Designing an antibody Fv against an acyl carrier protein

The target is an acyl carrier protein from Cytobacillus. The site is a largely helical surface where acidic side chains lie beside a hydrophobic patch.

Target sequence: MDKKCISKKIDAVIKKELNLNDDFVLNHENNFVETLGLDSLMLVNLLVAFENDPLLQLNIAGLTYEDLENINTLTDYVLNQSKRS

Starting antibody Fv: VH: DVQLQESGPSLVKPSQTLSLTCSVTGDSITSGRWSWIRKFPGNRLEYMGYVNSNGYTYYNPSLKSRISITRDTSKNQYYLDLNSVTTEDTATYYCANEKKGYWGQGTLVTVSA VL: DIVLTQSPATLSVTPGNSVSLSCRASQSVVNFLHWYQQKSHESPRLLIKAASTLMSGIPSRFSGSGSGTDFTLSINSVETEDFGMYFCQQQFLPPFTFGGGTKLEIK

A model of the two together, with the target as the first chain:
């Protein structure tokens, strides 16, 4: 799975979990936790959705807040986590 | 090894701006998250804010726009400005790279008339 | 803000005994919980990251456990160098808040 594919899936999962329209624009360089005003429950639910997505299969155990800063940093984490598994 | 060193005045008068510098060696401030954290008398720690690798800043809402964090990548330094200080801002101020667990030595700033 | 409550506030222990320090979060922080030691006149020292990962150079008598809202720092066979303050910090949602600390002191 290439970088563009992963970032597109992350974008789509965020929109689905937060009930945003598909045409809602997320800037992938912006901090989505702060921009979208996520609280703890919303962020936990989002991480679980990333973990359960069959293409992403996010490994929460190795994740840090720096990896969550924006969609691009999270994309890079997902790319590197597959090399571990 | 990465080293962080705080510098600035040890005494500031009420209503003035507290300004501190963190000088970083052994790593570039264009990589990672670079934070300001303070410790009040009585051992209470407060997270103040950060500047990250691409210059994005976060500020603790408790500081209500009094805070500004900036950087100078050519000097490998980042800065804290805290406006309109009161005696309640008396604390030891730390700069830190939290991901790597590196902290500066801390600098005590006393706010007193 | 996520509030971290540490207990006990003070823990008196004879060297050689084992202790456990508690940190409870007001909301889930998953495993984004870090433990620091701070001795008098020193900077905080990161002991444990991500609830249970021991940092390089930290003695193996330190360990961390927990997830979600309840976390524990354990020190097996406390040594005299271990006395000082212990803080937890969550790095799940900014502001990345700290607990009020536990003072570990000689009995």
């Amino acid at each position: 799975m290439d970088k563009k594919c992963i970032s597109k899936k992350i974008d789509a999962v965020i929109k689905k979990e937060l009930n945003l329209n598909d045409d809602f624009v997320l800037n992938h360089e912006n901090n989505f936790v702060e921009t979208l005003g996520l609280d703890s429950l919303m962020l936990v639910n989002l991480l679980v959705a990333f973990e359960n997505d069959p293409l992403l299969q996010l490994n929460i155990a190795g994740l840090t807040y720096e990896d969550l800063e924006n969609i691009n940093t999270l994309t890079d984490y997902v790319l590197n986590q597959s090399k571990r598994s | 090894d990465v080293q962080l060193q705080e510098s600035g005045p040890s005494l500031v008068k009420p209503s003035q701006t507290l300004s501190l510098t963190c000088s970083v060696t052994g790593d570039s401030i264009t990589s990672g998250r670079w934070s300001w954290i303070r410790k009040f008398p009585g051992n209470r720690l407060e997270y103040m804010g950060y500047v990250n690798s691409n210059g994005y800043t976060y500020y603790n809402p408790s500081l209500k726009s009094r805070i500004s964090i900036t950087r100078d990548t050519s000097k490998n330094q980042y800065y804290l400005d805290l406006n309109s200080v009161t005696t309640e801002d008396t604390a030891t101020y730390y700069c830190a790279n939290e991901k790597k667990g590196y902290w500066g030595q801390g600098t005590l700033v006393t706010v007193s008339a | 803000d996520i509030v971290l409550t540490q207990s006990p506030a003070t823990l008196s222990v004879t060297p050689g005994n084992s202790v456990s320090l508690s940190c409870r979060a007001s909301q889930s922080v998953v495993n984004f919980l870090h433990w620091y030691q701070q001795k008098s006149h020193e900077s905080p020292r990161l002991l444990i990251k991500a609830a249970s990962t021991l940092m390089s150079g930290i003695p193996s008598r330190f360990s961390g456990s927990g997830s979600g809202t309840d976390f524990t720092l354990s020190i097996n066979s406390v040594e005299t160098e271990d006395f000082g303050m212990y803080f937890c910090q969550q790095q799940f949602l900014p502001p990345f808040t700290f607990g009020g600390g536990t003072k570990l002191e000689i009995k």

Every structure and outcome here is a computed prediction, and none has been tested in the laboratory. Numbering is sequential along each chain, with binder residues marked VH or VL and target residues left unmarked.

At the start, VH faces the acidic side: VH Arg33 forms a salt bridge with Glu66, VH Asn52 hydrogen-bonds to Glu69, and VH Tyr50 and VH Tyr56 hydrogen-bond to Glu34. VL covers the greasier side, with VL Phe92 against Ser40, Leu43, Val44 and Leu47, VL Phe32 against Leu63, Thr64 and Leu68, and VL Pro94 and VL Phe96 against Tyr65.

The first variant, VH Asn52Tyr, gives a large predicted gain. The asparagine's hydrogen bond to Glu69 gives way to a ring that rests against Glu69 and Thr73. Nearby in CDR-H2, VH Asn54 gains a hydrogen bond to the backbone of Glu29, while VH Tyr56 loses its bond to Glu34. Covering more of the helix is probably worth more here than one exposed polar contact. This variant becomes the running best.

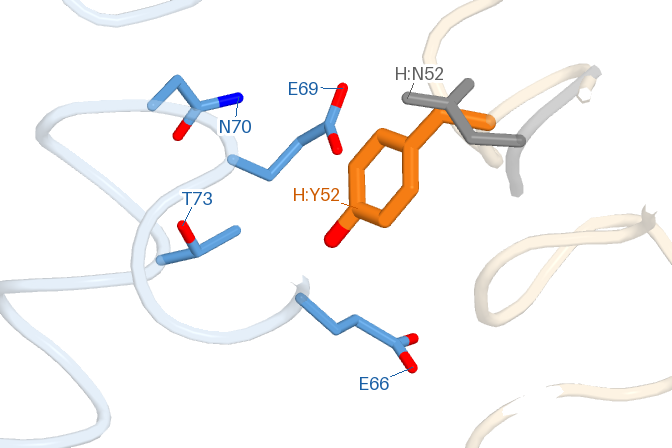
VH Asn52Tyr beside Glu66, Glu69, Asn70 and Thr73, with the old side chain gray, the new one orange and target residues blue. Dashes in these pictures mark polar contacts in a single prediction; some don't hold up in repeat predictions, and the text doesn't count them.

With VL Val30His, predicted affinity falls sharply. The valine, in CDR-L1, only grazes Val44 and Ile60, yet with histidine the binder cannot be placed reliably on the target. A larger, more polar ring may fit poorly at this hydrophobic edge, and valine stays.

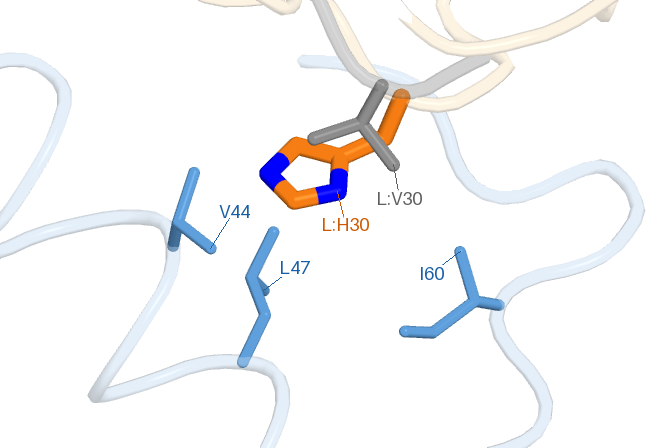
VL Val30His overlaid on the earlier design's pose, near Val44, Leu47 and Ile60.

VH Tyr50Lys brings a large predicted loss. In the running best, this CDR-H2 tyrosine lies against Glu69 and hydrogen-bonds to it. Lysine might seem a natural partner for glutamate, but the variant has no dependable binding arrangement, which suggests that charge cannot stand in for the ring and its hydroxyl.

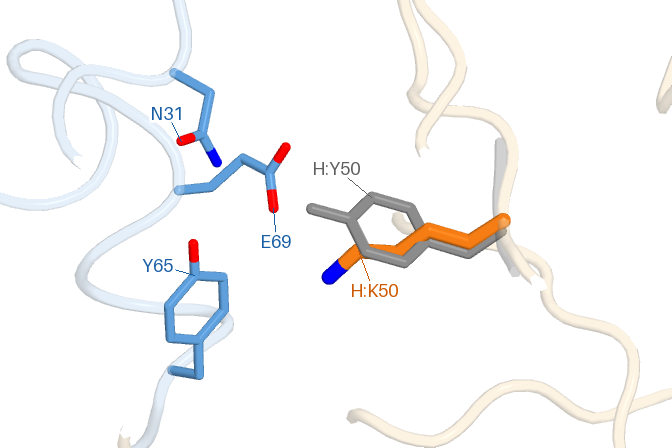
VH Tyr50Lys overlaid on the earlier design's pose, near Asn31, Tyr65 and Glu69.

For VH Arg33Leu, in CDR-H1, predicted affinity is higher. By this stage the arginine no longer makes its salt bridge and has only a backbone hydrogen bond with Glu66. Leucine keeps that bond and adds packing against the same residue, which apparently outweighs the contacts lost between VL Phe32 and Tyr65 and between VL Leu93 and Ser40. Even a glutamate has methylene groups for a nonpolar neighbor to cover. The mutation is carried forward.

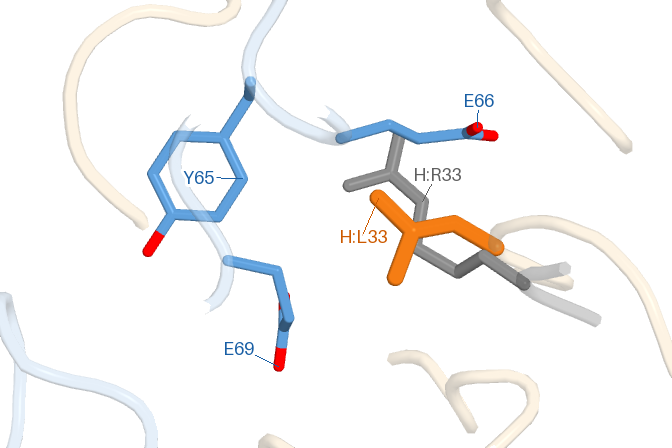
VH Arg33Leu with Tyr65, Glu66 and Glu69.

VH Lys99His, in CDR-H3, lowers predicted affinity greatly. The lysine lies along Glu66 and forms a salt bridge with it, whereas the variant docks differently, with histidine against Ser40. Histidine is shorter and mostly neutral, so the change may remove a charge pair that helps orient the binder. Lysine is retained.

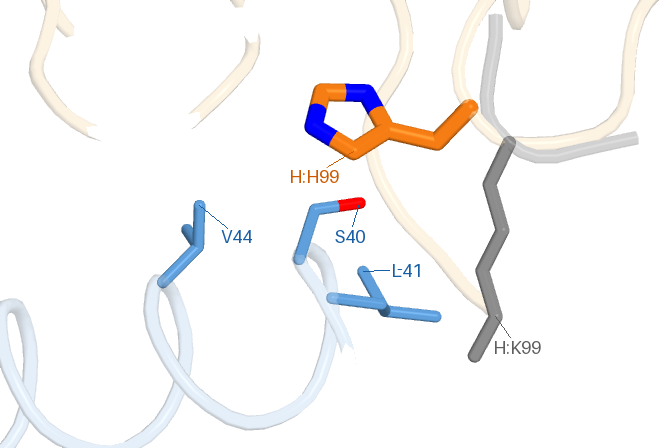
VH Lys99His with Ser40, Leu41 and Val44, the old binder overlaid on the new pose.

VH Tyr56Ser leaves predicted affinity essentially unchanged. Ring packing against Asn31 is traded for a hydrogen bond to Glu69. In addition, VH Lys99 gains a hydrogen bond to Thr64, and VL Leu93 settles against Ser40 and Leu43. These contacts seem to offset the missing ring, and the running best keeps its tyrosine.

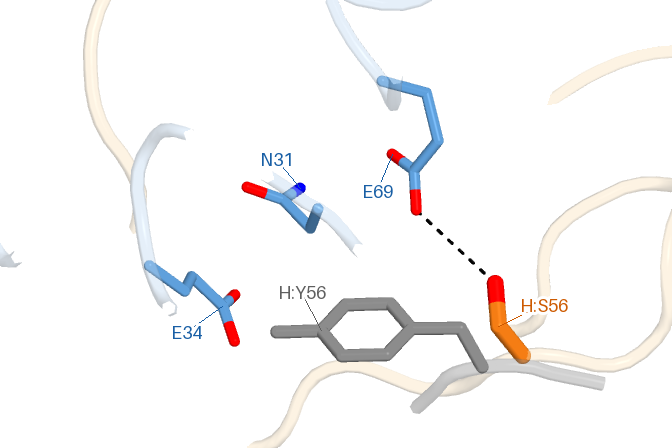
VH Tyr56Ser with Asn31, Glu34 and Glu69.

VH Tyr50Ile causes a steep fall in predicted affinity, and no trustworthy pose emerges. Isoleucine is hydrophobic, but it offers Glu69 neither a flat ring nor a side-chain hydrogen bond. Nonpolar bulk alone appears insufficient, and the mutation is dropped.

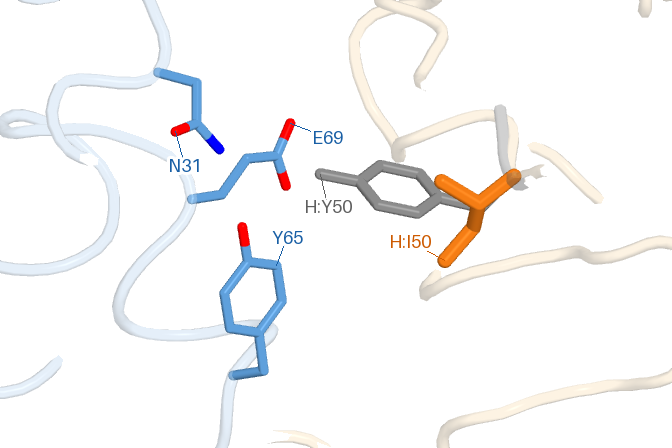
VH Tyr50Ile with Asn31, Tyr65 and Glu69.

With VH Tyr56Gln, predicted affinity is lower. Glutamine hydrogen-bonds to Asn30 but gives up the tyrosine's packing against Asn31. Unlike serine, it brings no additional contacts elsewhere, which may be why this exchange falls short.

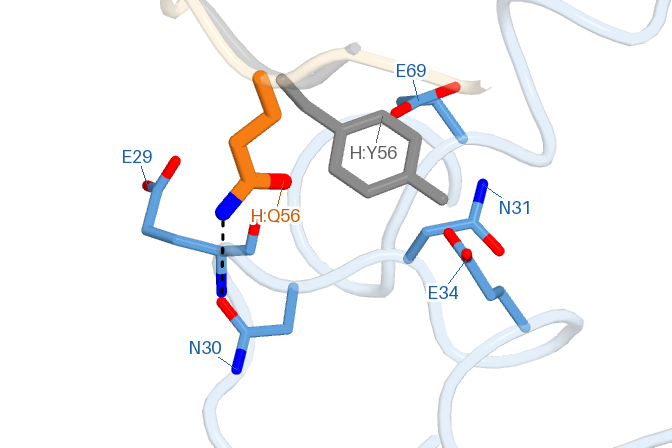
VH Tyr56Gln with Glu29, Asn30, Asn31, Glu34 and Glu69.

VH Tyr50Asn gives a predicted loss. The short amide loses the hold on Glu69 and finds no lasting target partner. Its neighbors adjust: VH Tyr52 leaves Thr73, hydrogen-bonds to Asn31 and touches Tyr65, VH Ser53 bonds to Glu69, and VH Tyr56 leaves Asn31. The new contacts may explain why asparagine costs less than lysine or isoleucine, but tyrosine stays.

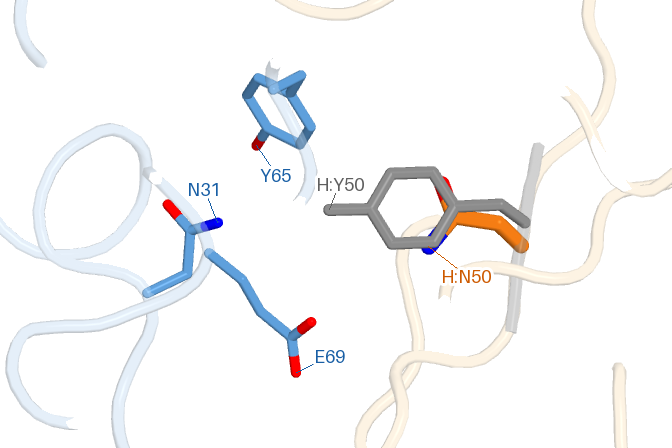
VH Tyr50Asn with Asn31, Tyr65 and Glu69.

For VH Tyr56Ala, predicted affinity falls. The methyl group just brushes Glu69, and the Asn31 contact is gone. Alanine differs from serine only by a hydroxyl, so serine's tolerance here probably owes more to its bond with Glu69 than to its small size.

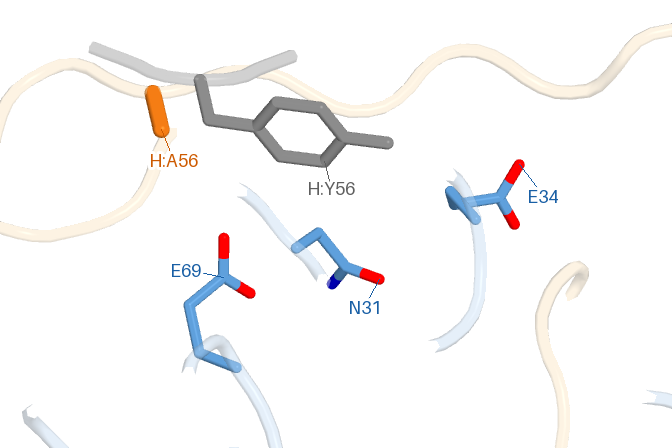
VH Tyr56Ala with Asn31, Glu34 and Glu69.

VH Tyr58Trp, also in CDR-H2, produces a large predicted loss. Tyrosine rests against Glu34, while tryptophan hydrogen-bonds to it instead. The larger ring may sit less snugly, but the contacts do not explain a loss of this size. The running best is unchanged.

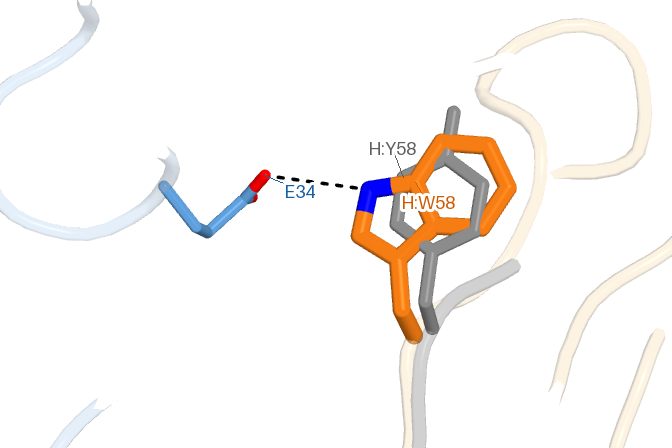
VH Tyr58Trp with Glu34.

With VL Phe32Leu, predicted affinity is far lower. This CDR-L1 phenylalanine spans Leu63, Thr64 and Leu68, and with leucine the binder's placement becomes uncertain. The patch seems to need the breadth of the ring, which a smaller branched side chain cannot supply.

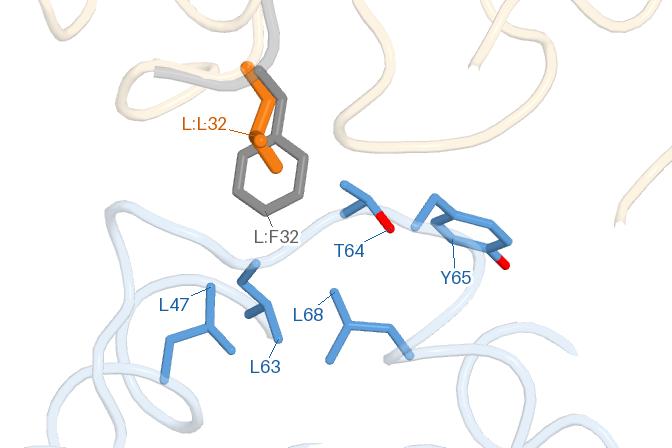
VL Phe32Leu overlaid on the earlier design's pose, near Leu47, Leu63, Thr64, Tyr65 and Leu68.

VL Pro94Arg, in CDR-L3, reduces predicted affinity sharply. Arginine abandons the proline's contact with Tyr65, lies against Asn31 and Glu34, and forms a salt bridge with the latter. VH Leu33 also picks up Tyr65, and VH Tyr56 picks up Glu69. These added contacts would not suggest a loss, so perhaps proline's fit against the aromatic ring, or its stiffening of the loop, matters more. Proline is kept.

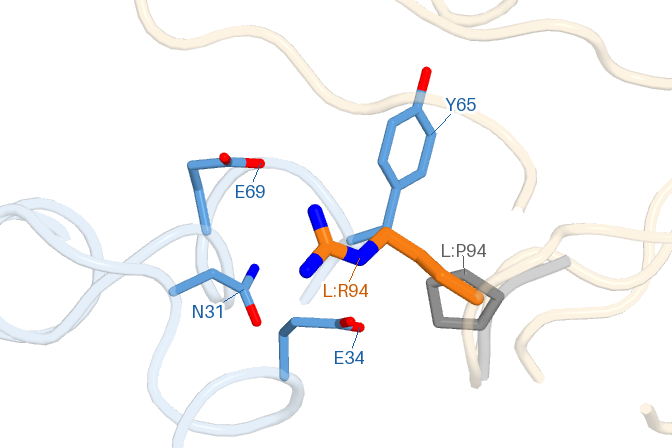
VL Pro94Arg with Asn31, Glu34, Tyr65 and Glu69.

VL Val30Thr leads to a large predicted loss, with no reliable docking geometry. Threonine has nearly the shape of valine but replaces a methyl with a hydroxyl. Taken with the histidine variant, this suggests that polarity is unwelcome beside Val44 and Ile60, although valine's faint contacts hardly account for so strong an effect.

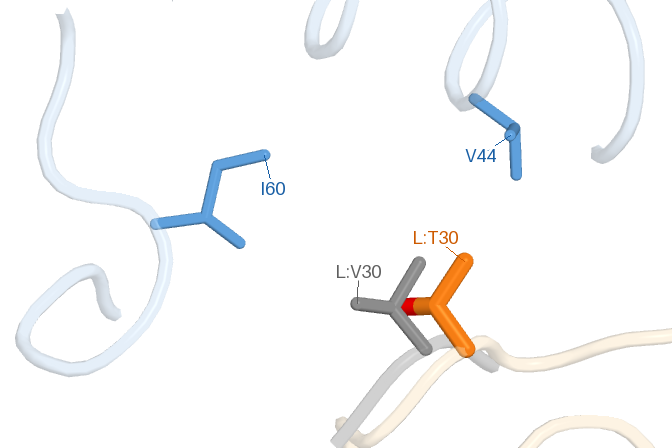
VL Val30Thr overlaid on the earlier design's pose, near Val44 and Ile60.

With VL Ser28Asn, in CDR-L1, predicted affinity rises. Asparagine preserves the backbone hydrogen bond with Ser40 and reaches far enough to touch Val44. Across the interface, VH Tyr52 gains packing against Glu66 as VH Leu33 loses its backbone bond there. The gain plausibly comes from the added packing, and the variant becomes the running best.

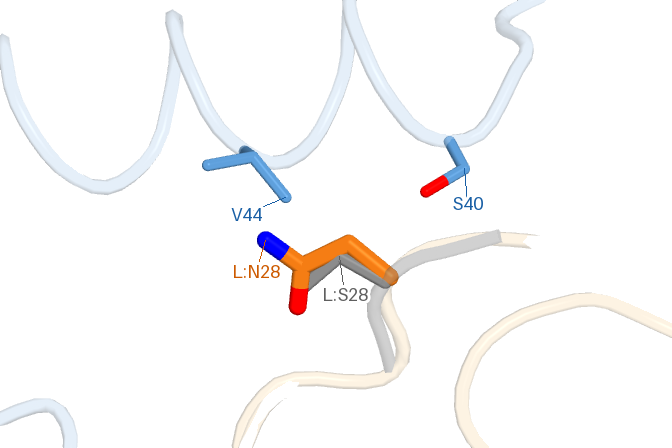
VL Ser28Asn with Ser40 and Val44.

The best design overall is VH Arg33Leu + VH Asn52Tyr + VL Ser28Asn. Its predicted affinity is far higher than that of the starting Fv, and its interface is modelled with confidence.

Final sequence: VH: DVQLQESGPSLVKPSQTLSLTCSVTGDSITSGLWSWIRKFPGNRLEYMGYVYSNGYTYYNPSLKSRISITRDTSKNQYYLDLNSVTTEDTATYYCANEKKGYWGQGTLVTVSA VL: DIVLTQSPATLSVTPGNSVSLSCRASQNVVNFLHWYQQKSHESPRLLIKAASTLMSGIPSRFSGSGSGTDFTLSINSVETEDFGMYFCQQQFLPPFTFGGGTKLEIK

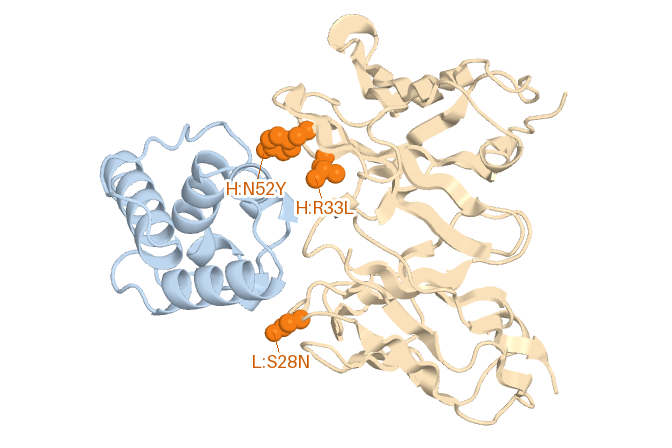
The whole final complex, with the target pale blue, the binder pale orange and the side chains that differ from the start as orange spheres.

On the acidic side of this target, the predictions favor tyrosines that lie against the glutamates: VH Tyr50 on Glu69 with a hydrogen bond, VH Tyr52 across Glu66, Glu69 and Thr73, and VH Tyr58 on Glu34. VH position 56 accepts tyrosine or serine, but does less well with glutamine or alanine. Leucine is preferred to arginine at VH position 33, and lysine to histidine at VH position 99, though neither is among the final design's main contacts.

On the hydrophobic side, the predictions favor the ring of VL Phe32 over Leu63 and Thr64, VL Pro94 against Tyr65, a nonpolar VL Val30, and VL Asn28 reaching from Ser40 to Val44. VL Gln27, VL Phe92, VL Leu93 and VL Phe96 also carry the modelled interface, but no variant tests them. The changes to avoid are replacing the rings of VH Tyr50 and VL Phe32, enlarging VH Tyr58, making VL Val30 polar, and giving up close packing for a positive charge simply because the target is acidic.